# Mutating a minibinder against Streptomyces proline dehydrogenase

A tryptophan sits in the short tail beyond the last helix of this target, a proline dehydrogenase from Streptomyces (the sequence may be just one domain of it). It marks one end of a mostly helical site, addressed here by a 64-residue, three-helix minibinder.

Target sequence: MSSLFALAGVLLGAGTTAWADRRRWHRDSVTRLLEIRTAVYAEYLAAMEDTGRALLRVLAATTGDERRREAEAAITAFKLGGVRQRIHVLAPADVIQVADEVMRTMRRARDYVATADQQDIQGLRAMKDTVGTARNRFQEAARRDVRDLLAGTASWET

Starting binder: SDDDDELEALQAELMALLEKFSLRTVIKVAQMFIKMIRKNGSSKENRKRYLRILIRYLRRKMAQ

Modelled complex:
Amino acid sequence: MSSLFALAGVLLGAGTTAWADRRRWHRDSVTRLLEIRTAVYAEYLAAMEDTGRALLRVLAATTGDERRREAEAAITAFKLGGVRQRIHVLAPADVIQVADEVMRTMRRARDYVATADQQDIQGLRAMKDTVGTARNRFQEAARRDVRDLLAGTASWET
Amino acid sequence: SDDDDELEALQAELMALLEKFSLRTVIKVAQMFIKMIRKNGSSKENRKRYLRILIRYLRRKMAQ
């Protein structure tokens, strides 16, 4: 008699504890994911802004054979590729796709800067617009992801 | 369940407000929320309080 009641009590206690631990683990995991993703998205935004500024500075300040070399230095100086690799590990597929588009567009901007005629104002505007479009697409996808994670963190019901 | 209704309403209001802001601001709001959870905990009452703080922050920022 007492063994059956004691066993039932242990099984109920263990099951209740495991269920509560799983719910807490899930909430903590979503909060950590939100923290990690917001950090990497902020780093990628900063890296693309710094890279873009550096490329424009190369176009404005460098002529001749040095421009290609300085453009290549500019695209690697701010860890854009490294942060992109972290996005591949941490982010959902739609964010990964637009992060890759940003990188491809920055490589096109590097190639443009390496050979561009400084007096081609329309060509520069078109390249800036292309970079801006890729940045905006990244921002929209990342904003959606952060908002969704924030909603999940705020409404912990289970 | 009245607590659940208020939390859902605050969450819905915050999400609607966030539609109007840049990624940089959405990241800031997320970071503020995480900081408040780590400092004071994640009870339902605390989460409602944090959501009210974030909504007020965004409404002030919108008025600028």

All structures and binding changes here are computed, not measured. Each design is made from, and compared with, the best one so far, called the working design.

## S42M

Q: Binder Ser42, in the loop between helices 2 and 3, rests against the target's Trp156. S42M: keep or toss, going by predicted binding?

A: Either. Predicted binding is essentially unaffected, and the starting sequence remains the working design. Met42 lies against target Thr153 instead, binder Arg47 stops packing on Trp156, and binder Gln11 shifts from target Ala151 to Ala154. The exchanges seem to cancel.

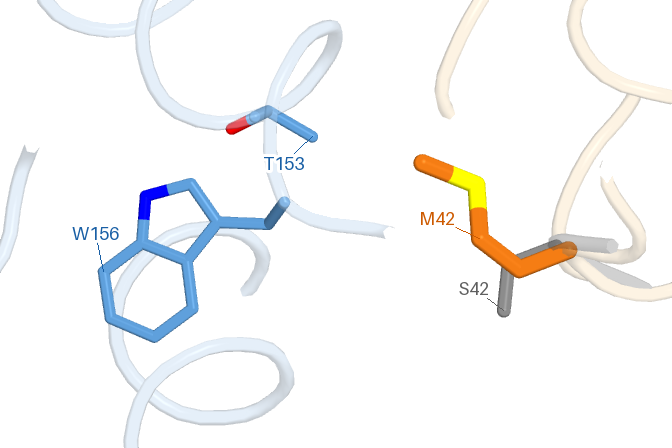
S42M beside target Thr153 and Trp156, with the old side chain gray, the new one orange and the target's residues blue. Each close-up shows one of several predicted models, with close polar atoms joined by dashes; some don't hold up in repeat predictions, and the text doesn't count them.

## Q11D

Q: Binder Gln11, on helix 1, lies against target Ala151 and Ser155 and hydrogen-bonds to the Ala151 backbone. Is predicted binding increased, decreased or unchanged by Q11D?

A: Decreased, so Gln11 stays. Asp11 only grazes target Ala151 and Ala154, and binder Ser42 loses contact with target Trp156. A short, charged side chain probably covers this alanine patch poorly, and it does not replace the hydrogen bond.

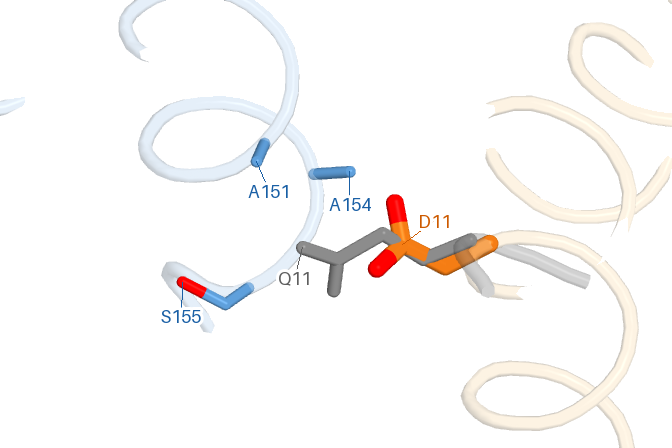
Q11D with target Ala151, Ala154 and Ser155.

## L23Q/I27E

Q: On binder helix 2, Leu23 contacts target Gln139, Ala142 and Arg143, while Ile27 contacts target Thr38, Tyr41 and Ala42. In which direction does L23Q/I27E push predicted binding?

A: Sharply downward, and the pair is discarded. The model cannot place this binder reliably, so there are no new contacts to read. Putting an amide and an acid where two hydrophobic side chains meet the target probably disrupts the core of the interface, though their shares cannot be separated.

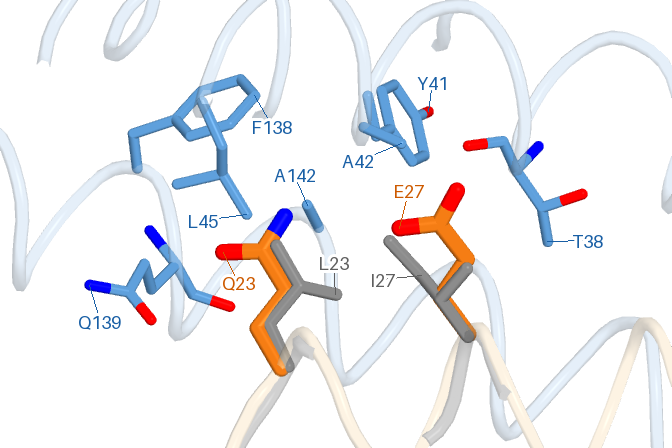
L23Q/I27E laid onto the earlier design's pose, with target Thr38, Tyr41, Ala42, Leu45, Phe138, Gln139 and Ala142.

## I34L/I37Q

Q: Farther along helix 2, binder Ile34 sits against target Thr31, Leu34 and Glu35, and binder Ile37 just brushes target Thr153 and Trp156. What does I34L/I37Q do to the predicted strength of the complex?

A: Strengthens it, and this becomes the working design. The binder's new Leu34 keeps the same partners, while Gln37 hydrogen-bonds to target Thr31. Binder Arg47 gains packing on target Ala154 as binder Leu51 loses it, and binder Ser42 and Arg47 stop packing on target Trp156. A polar group may suit the edge of the site, and leucine favors a helix more than isoleucine does, but neither mutation is tested alone.

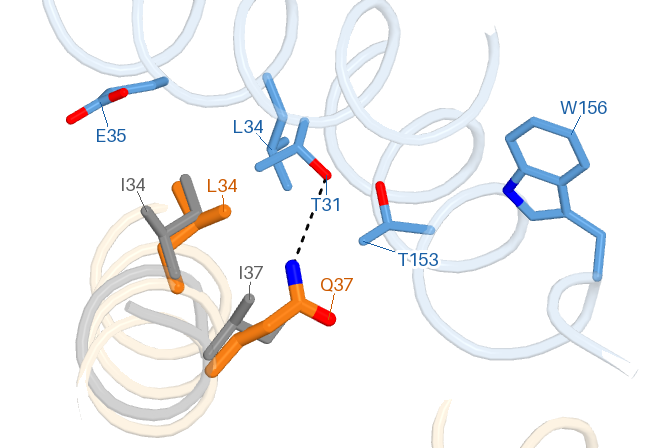
I34L/I37Q with target Thr31, Leu34, Glu35, Thr153 and Trp156.

## L14F/R24E

Q: Binder Leu14, on helix 1, grazes target Leu150. Binder Arg24, on helix 2, lies against target Leu45 and forms a salt bridge with target Glu49. Does the prediction say to keep or toss L14F/R24E?

A: Toss; predicted binding worsens. Phe14 still only grazes Leu150, although binder Ala30 now reaches that residue. Glu24 stays on Leu45 and hydrogen-bonds to target Gln139, but the salt bridge is gone. Reversing the charge near Glu49 is the likeliest cost, though Phe14 may contribute.

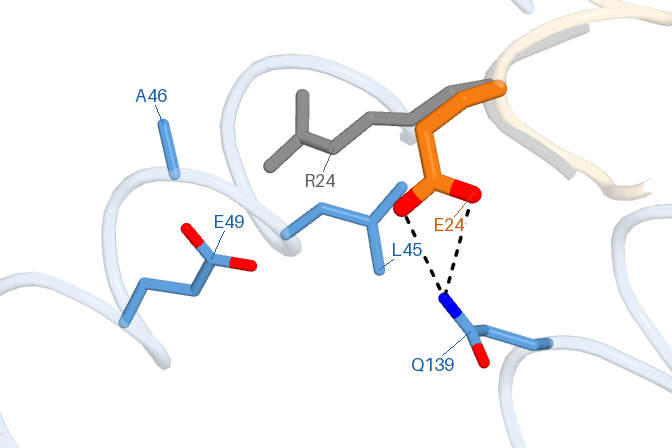
R24E with target Leu45, Ala46, Glu49 and Gln139.

## R59Y

Q: Binder Arg59, late in helix 3, has no lasting contact with the target. Classify the predicted effect of R59Y on binding as increased, decreased or unchanged.

A: Decreased, so Arg59 stays. Tyr59 makes no lasting contact either, and the only interface change is that binder Arg47 stops packing on target Ala154. The contacts do not really explain this result.

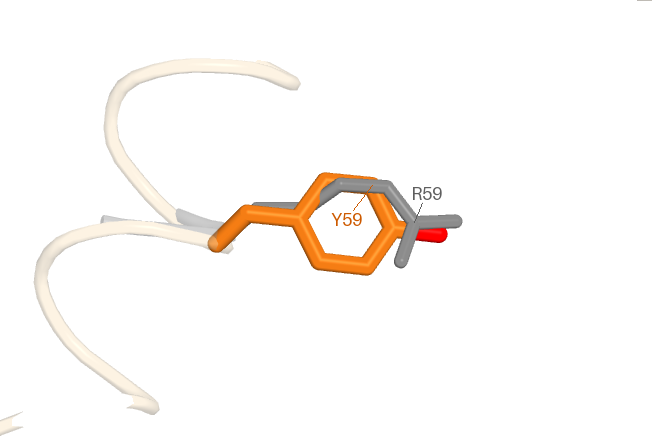
R59Y, with no target residue close enough to be drawn.

## S22D

Q: Binder Ser22, in the loop leading into helix 2, lightly touches target Arg143. Which way does S22D move predicted binding?

A: Upward, and S22D joins the working design. Asp22 only skims target Gln139 and Arg143, and binder Leu23 loses a contact with target Leu45, so direct contacts do not account for the gain. The negative charge may be attracted to the nearby arginine, or may stabilize the start of helix 2, where aspartate is a common cap.

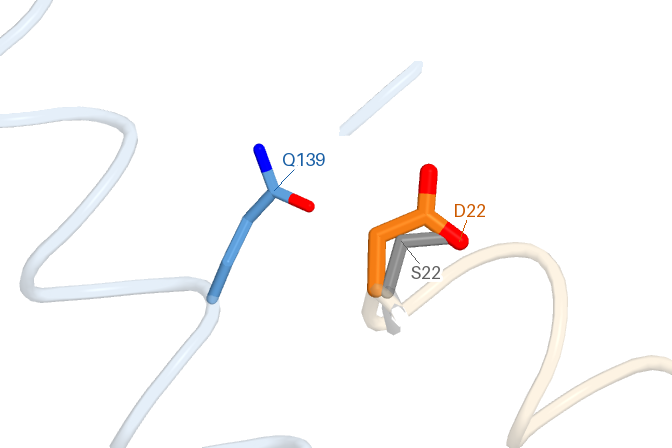
S22D beside target Gln139.

## Q11V

Q: In the current working design, binder Gln11 lies against target Ala154 and Ser155. What is Q11V expected to do to the strength of the complex?

A: Strengthen it greatly, and Val11 is carried forward. The valine packs against target Ala151 and Ala154, and binder Leu51 regains its contact with Ala154. Together with the aspartate result, this suggests that the alanines' methyl groups favor a compact nonpolar partner, which costs less to shield from water than a polar one.

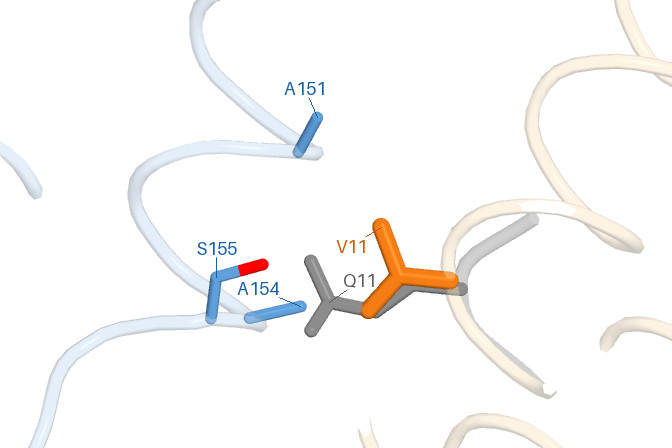
Q11V with target Ala151, Ala154 and Ser155.

## L51F

Q: Binder Leu51, on helix 3, rests on target Ala154. For predicted binding, is L51F one to keep or toss?

A: Toss; binding is predicted to worsen. Phe51 still touches Ala154, but binder Val11 and Phe33 both lose their hold on it. The larger ring probably crowds out its neighbors around this small target residue.

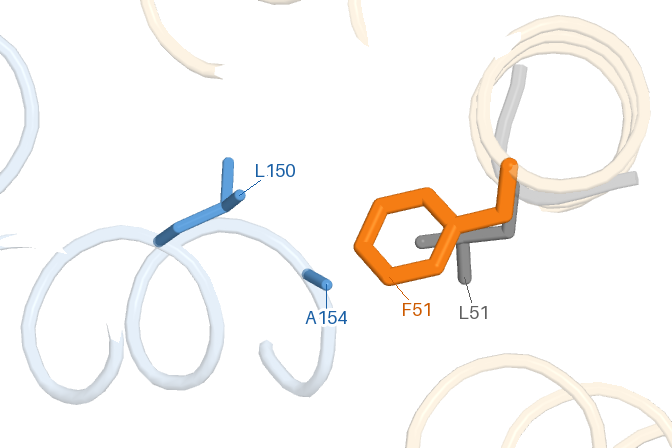
L51F with target Leu150 and Ala154.

## M15E/L23R

Q: Binder Met15, on helix 1, spreads over target Arg147, Leu150 and Ala151, and binder Leu23 meets target Gln139, Ala142 and Arg143. Does M15E/L23R increase predicted binding, decrease it or leave it unchanged?

A: It decreases it greatly, and both mutations are dropped. No dependable bound arrangement emerges. Each puts a charge where a nonpolar side chain was packed, and Arg23 would also approach the like charge of Arg143. Either or both could be responsible.

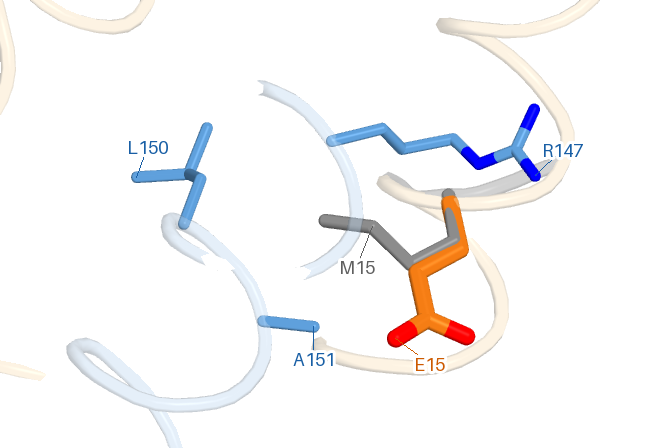
M15E laid onto the earlier design's pose, with target Arg147, Leu150 and Ala151.

## M15W

Q: Binder Met15 again starts out against target Arg147, Leu150 and Ala151. In which direction does M15W push predicted binding?

A: Downward, so Met15 stays. Trp15 keeps Arg147 and Ala151 and hydrogen-bonds to target Asp148, but gives up Leu150. Binder Leu14 picks up Leu150, and binder Glu19 adds contacts with target Arg143 and Arg147, without rescuing the design. Flexible, nonpolar methionine probably follows this surface better than a rigid ring does.

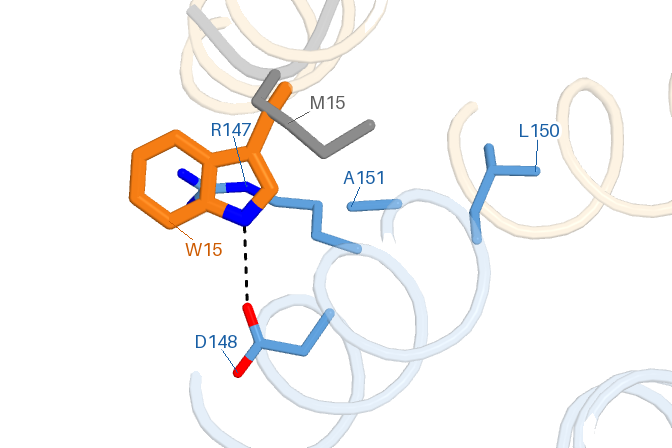
M15W with target Arg147, Asp148, Leu150 and Ala151.

## L23Y/L34M

Q: Binder Leu23 contacts target Gln139, Ala142 and Arg143, while the binder's Leu34 contacts the target's Leu34 and Glu35. What does L23Y/L34M do to the modelled strength of the complex?

A: Weakens it, and both leucines stay. Met34 keeps the same partners, and Tyr23 adds target Leu45, displacing binder Arg24 from it. Binder Ile27 leaves target Tyr41 and Ala42 for Val146. Binder Val26 reaches target Arg147, and binder Gln37 shows its hydrogen bond to target Thr31 again. The bulky tyrosine may shift helix 2 out of its best fit, but a cost from Met34 cannot be excluded.

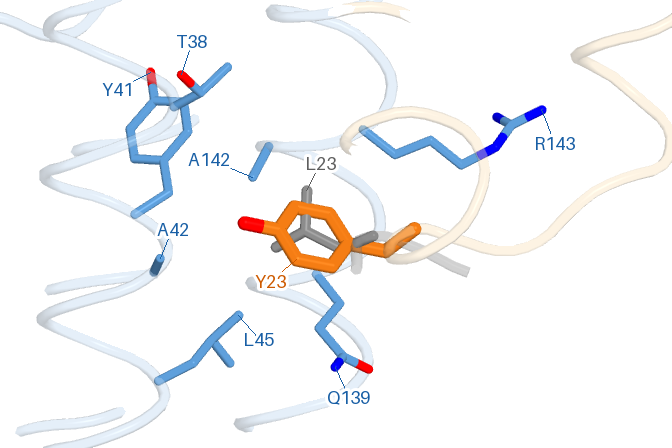
L23Y with target Thr38, Tyr41, Ala42, Leu45, Gln139, Ala142 and Arg143.

## R47F

Q: Binder Arg47, on helix 3, packs against target Ala154 and hydrogen-bonds to the backbone of Ala154 and Trp156. R47F: keep or toss, by the prediction?

A: Toss; predicted binding falls steeply. Phe47 lies against target Arg27 and Ala154, and binder Leu7 and Lys44 now touch Trp156, but the hydrogen bonds vanish. Arginine can donate to exposed backbone carbonyls where a helix gives way to a tail. Phenylalanine cannot, and the added packing apparently does not compensate.

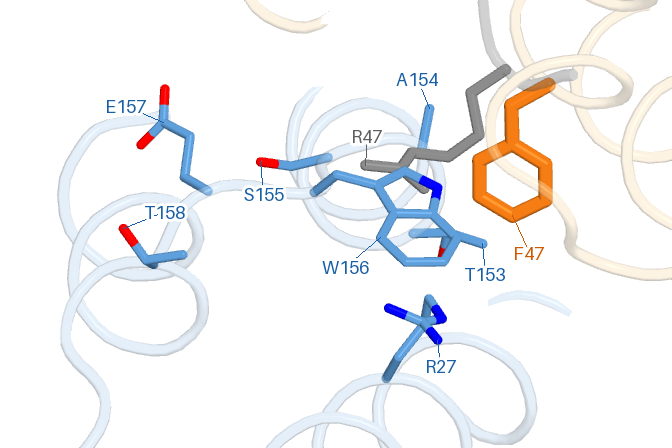
R47F with target Arg27 and the stretch from Thr153 to Thr158.

## E8R

Q: Binder Glu8, early in helix 1, just brushes target Ser155. Classify predicted binding after E8R as increased, decreased or unchanged.

A: Essentially unchanged, and Glu8 is retained. Arg8 finds no steady partner on the target. The position probably faces mostly solvent, where even a charge reversal matters little.

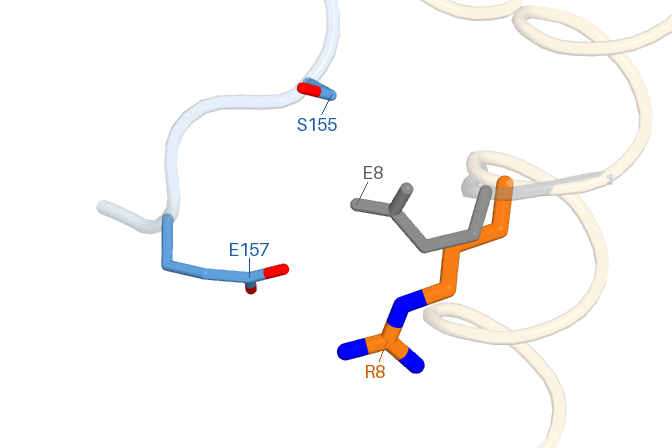
E8R near target Ser155 and Glu157.

## V29R/F33W

Q: On helix 2, binder Val29 grazes target Leu150, and binder Phe33 packs against target Leu150, Thr153 and Ala154. Which way does V29R/F33W push predicted binding?

A: Far downward, and the pair is set aside. Arg29 makes no lasting target contact. Trp33 keeps Leu150 and Ala154 and trades packing on Thr153 for a hydrogen bond to it. Binder Glu19 loses its salt bridge with target Arg143 while gaining packing on Arg147, and binder Phe21 gains a backbone hydrogen bond to Arg143. The larger ring may reseat the binder, or Arg29 may disturb the binder's own core; this design cannot distinguish the two.

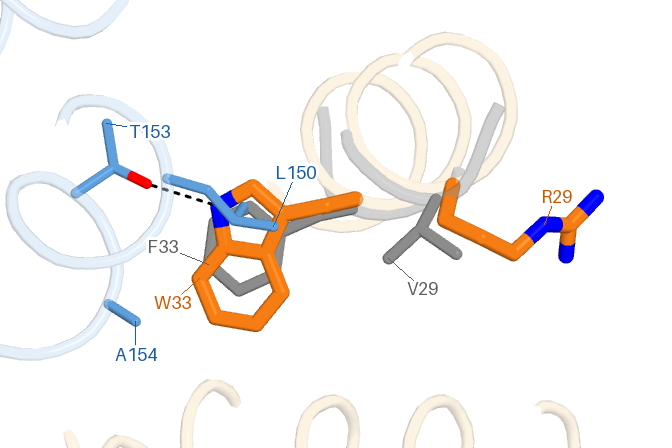
V29R/F33W with target Leu150, Thr153 and Ala154.

## K44R

Q: Binder Lys44, near the start of helix 3, makes glancing contact with target Glu157. What does K44R do to the predicted strength of the complex?

A: Nothing notable, so Lys44 stays. Arg44 preserves the charge but settles on no target residue. A nearby opposite charge does not guarantee a salt bridge, perhaps especially on an exposed tail.

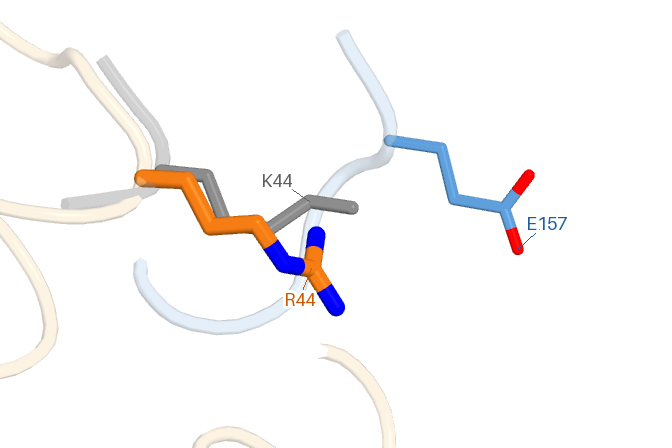
K44R near target Glu157.

## E8Y

Q: Binder Glu8 still has only its light touch on target Ser155. Judged on predicted binding, is E8Y a keep or a toss?

A: Either. Predicted binding is about the same, and the working design is left alone. Tyr8 packs against Ser155 and hydrogen-bonds to target Glu157. Such exposed contacts probably offer little over contact with water, consistent with the indifference to arginine here.

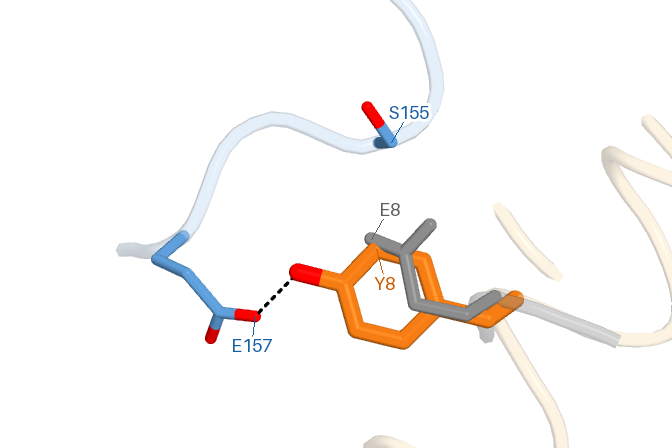
E8Y with target Ser155 and Glu157.

## I27A

Q: Binder Ile27, on helix 2, sits against target Thr38, Tyr41 and Ala42. Is binding expected to be increased, decreased or unchanged by I27A?

A: Decreased, so Ile27 stays. Ala27 merely grazes Thr38 and no longer reaches the other two. With this position changed alone, the loss suggests that nonpolar bulk matters here, which also fits the earlier design containing Glu27.

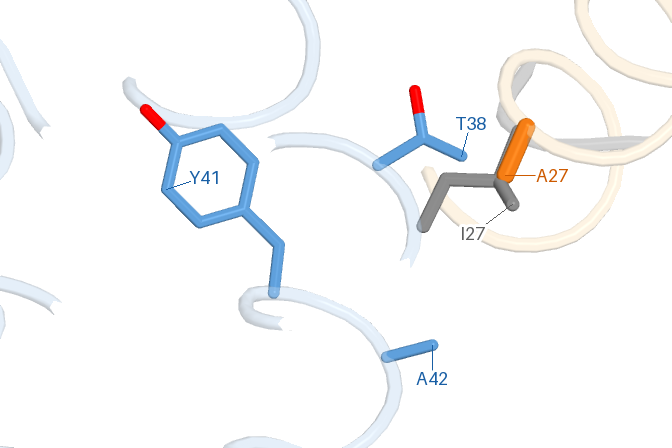
I27A with target Thr38, Tyr41 and Ala42.

## The resulting design

The best design carries Q11V/S22D/I34L/I37Q. It is predicted to bind far better than the start, and its interface is modelled with confidence.

Final binder: SDDDDELEALVAELMALLEKFDLRTVIKVAQMFLKMQRKNGSSKENRKRYLRILIRYLRRKMAQ

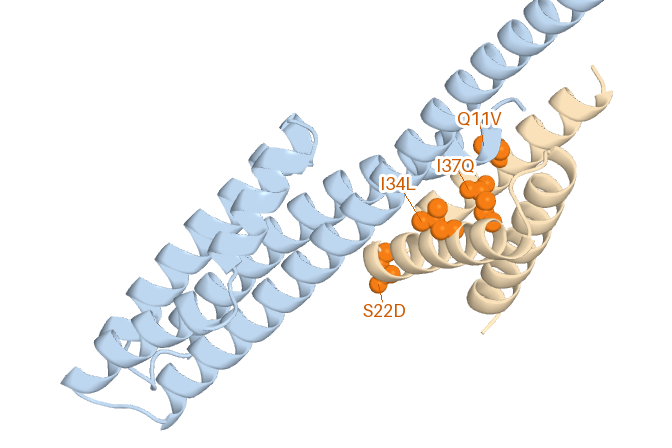
The whole final complex, with the target pale blue, the binder pale orange and the side chains that differ from the start as orange spheres.

## What the target wants

The predictions favor a closely fitted nonpolar face. On binder helix 2, Leu23 covers target Ala142 and its neighbors, Val26 meets target Arg143 and Val146, and Ile27 supplies bulk against target Thr38, Tyr41 and Ala42. Binder Ala30 and Leu34 meet the target's Leu34. Around target Leu150, Ala151 and Ala154, the favored binder residues are a compact Val11, a flexible Met15, Phe33 and Leu51. Valine at position 11 gives the largest predicted gain.

Around that face, the predictions favor well-placed polar groups. Binder Arg47 hydrogen-bonds to the backbone of target Ala154 and Trp156, binder Glu19 pairs with target Arg143 and Arg147, and binder Arg24 pairs with target Glu49. Aspartate helps at binder position 22. Gln37 is supported only together with Leu34, and its hydrogen bond does not persist in the final model. Binder positions 8, 42 and 44 tolerate the mutations tried.

The predictions argue against charges within the nonpolar face, shrinking Ile27 and replacing the hydrogen-bonding Arg47 with a ring. They also disfavor larger aromatics at binder positions 15 and 51, and possibly at 23 and 33, where those appear only in paired mutations. In these models, an added contact is worth little if it displaces one that already fits.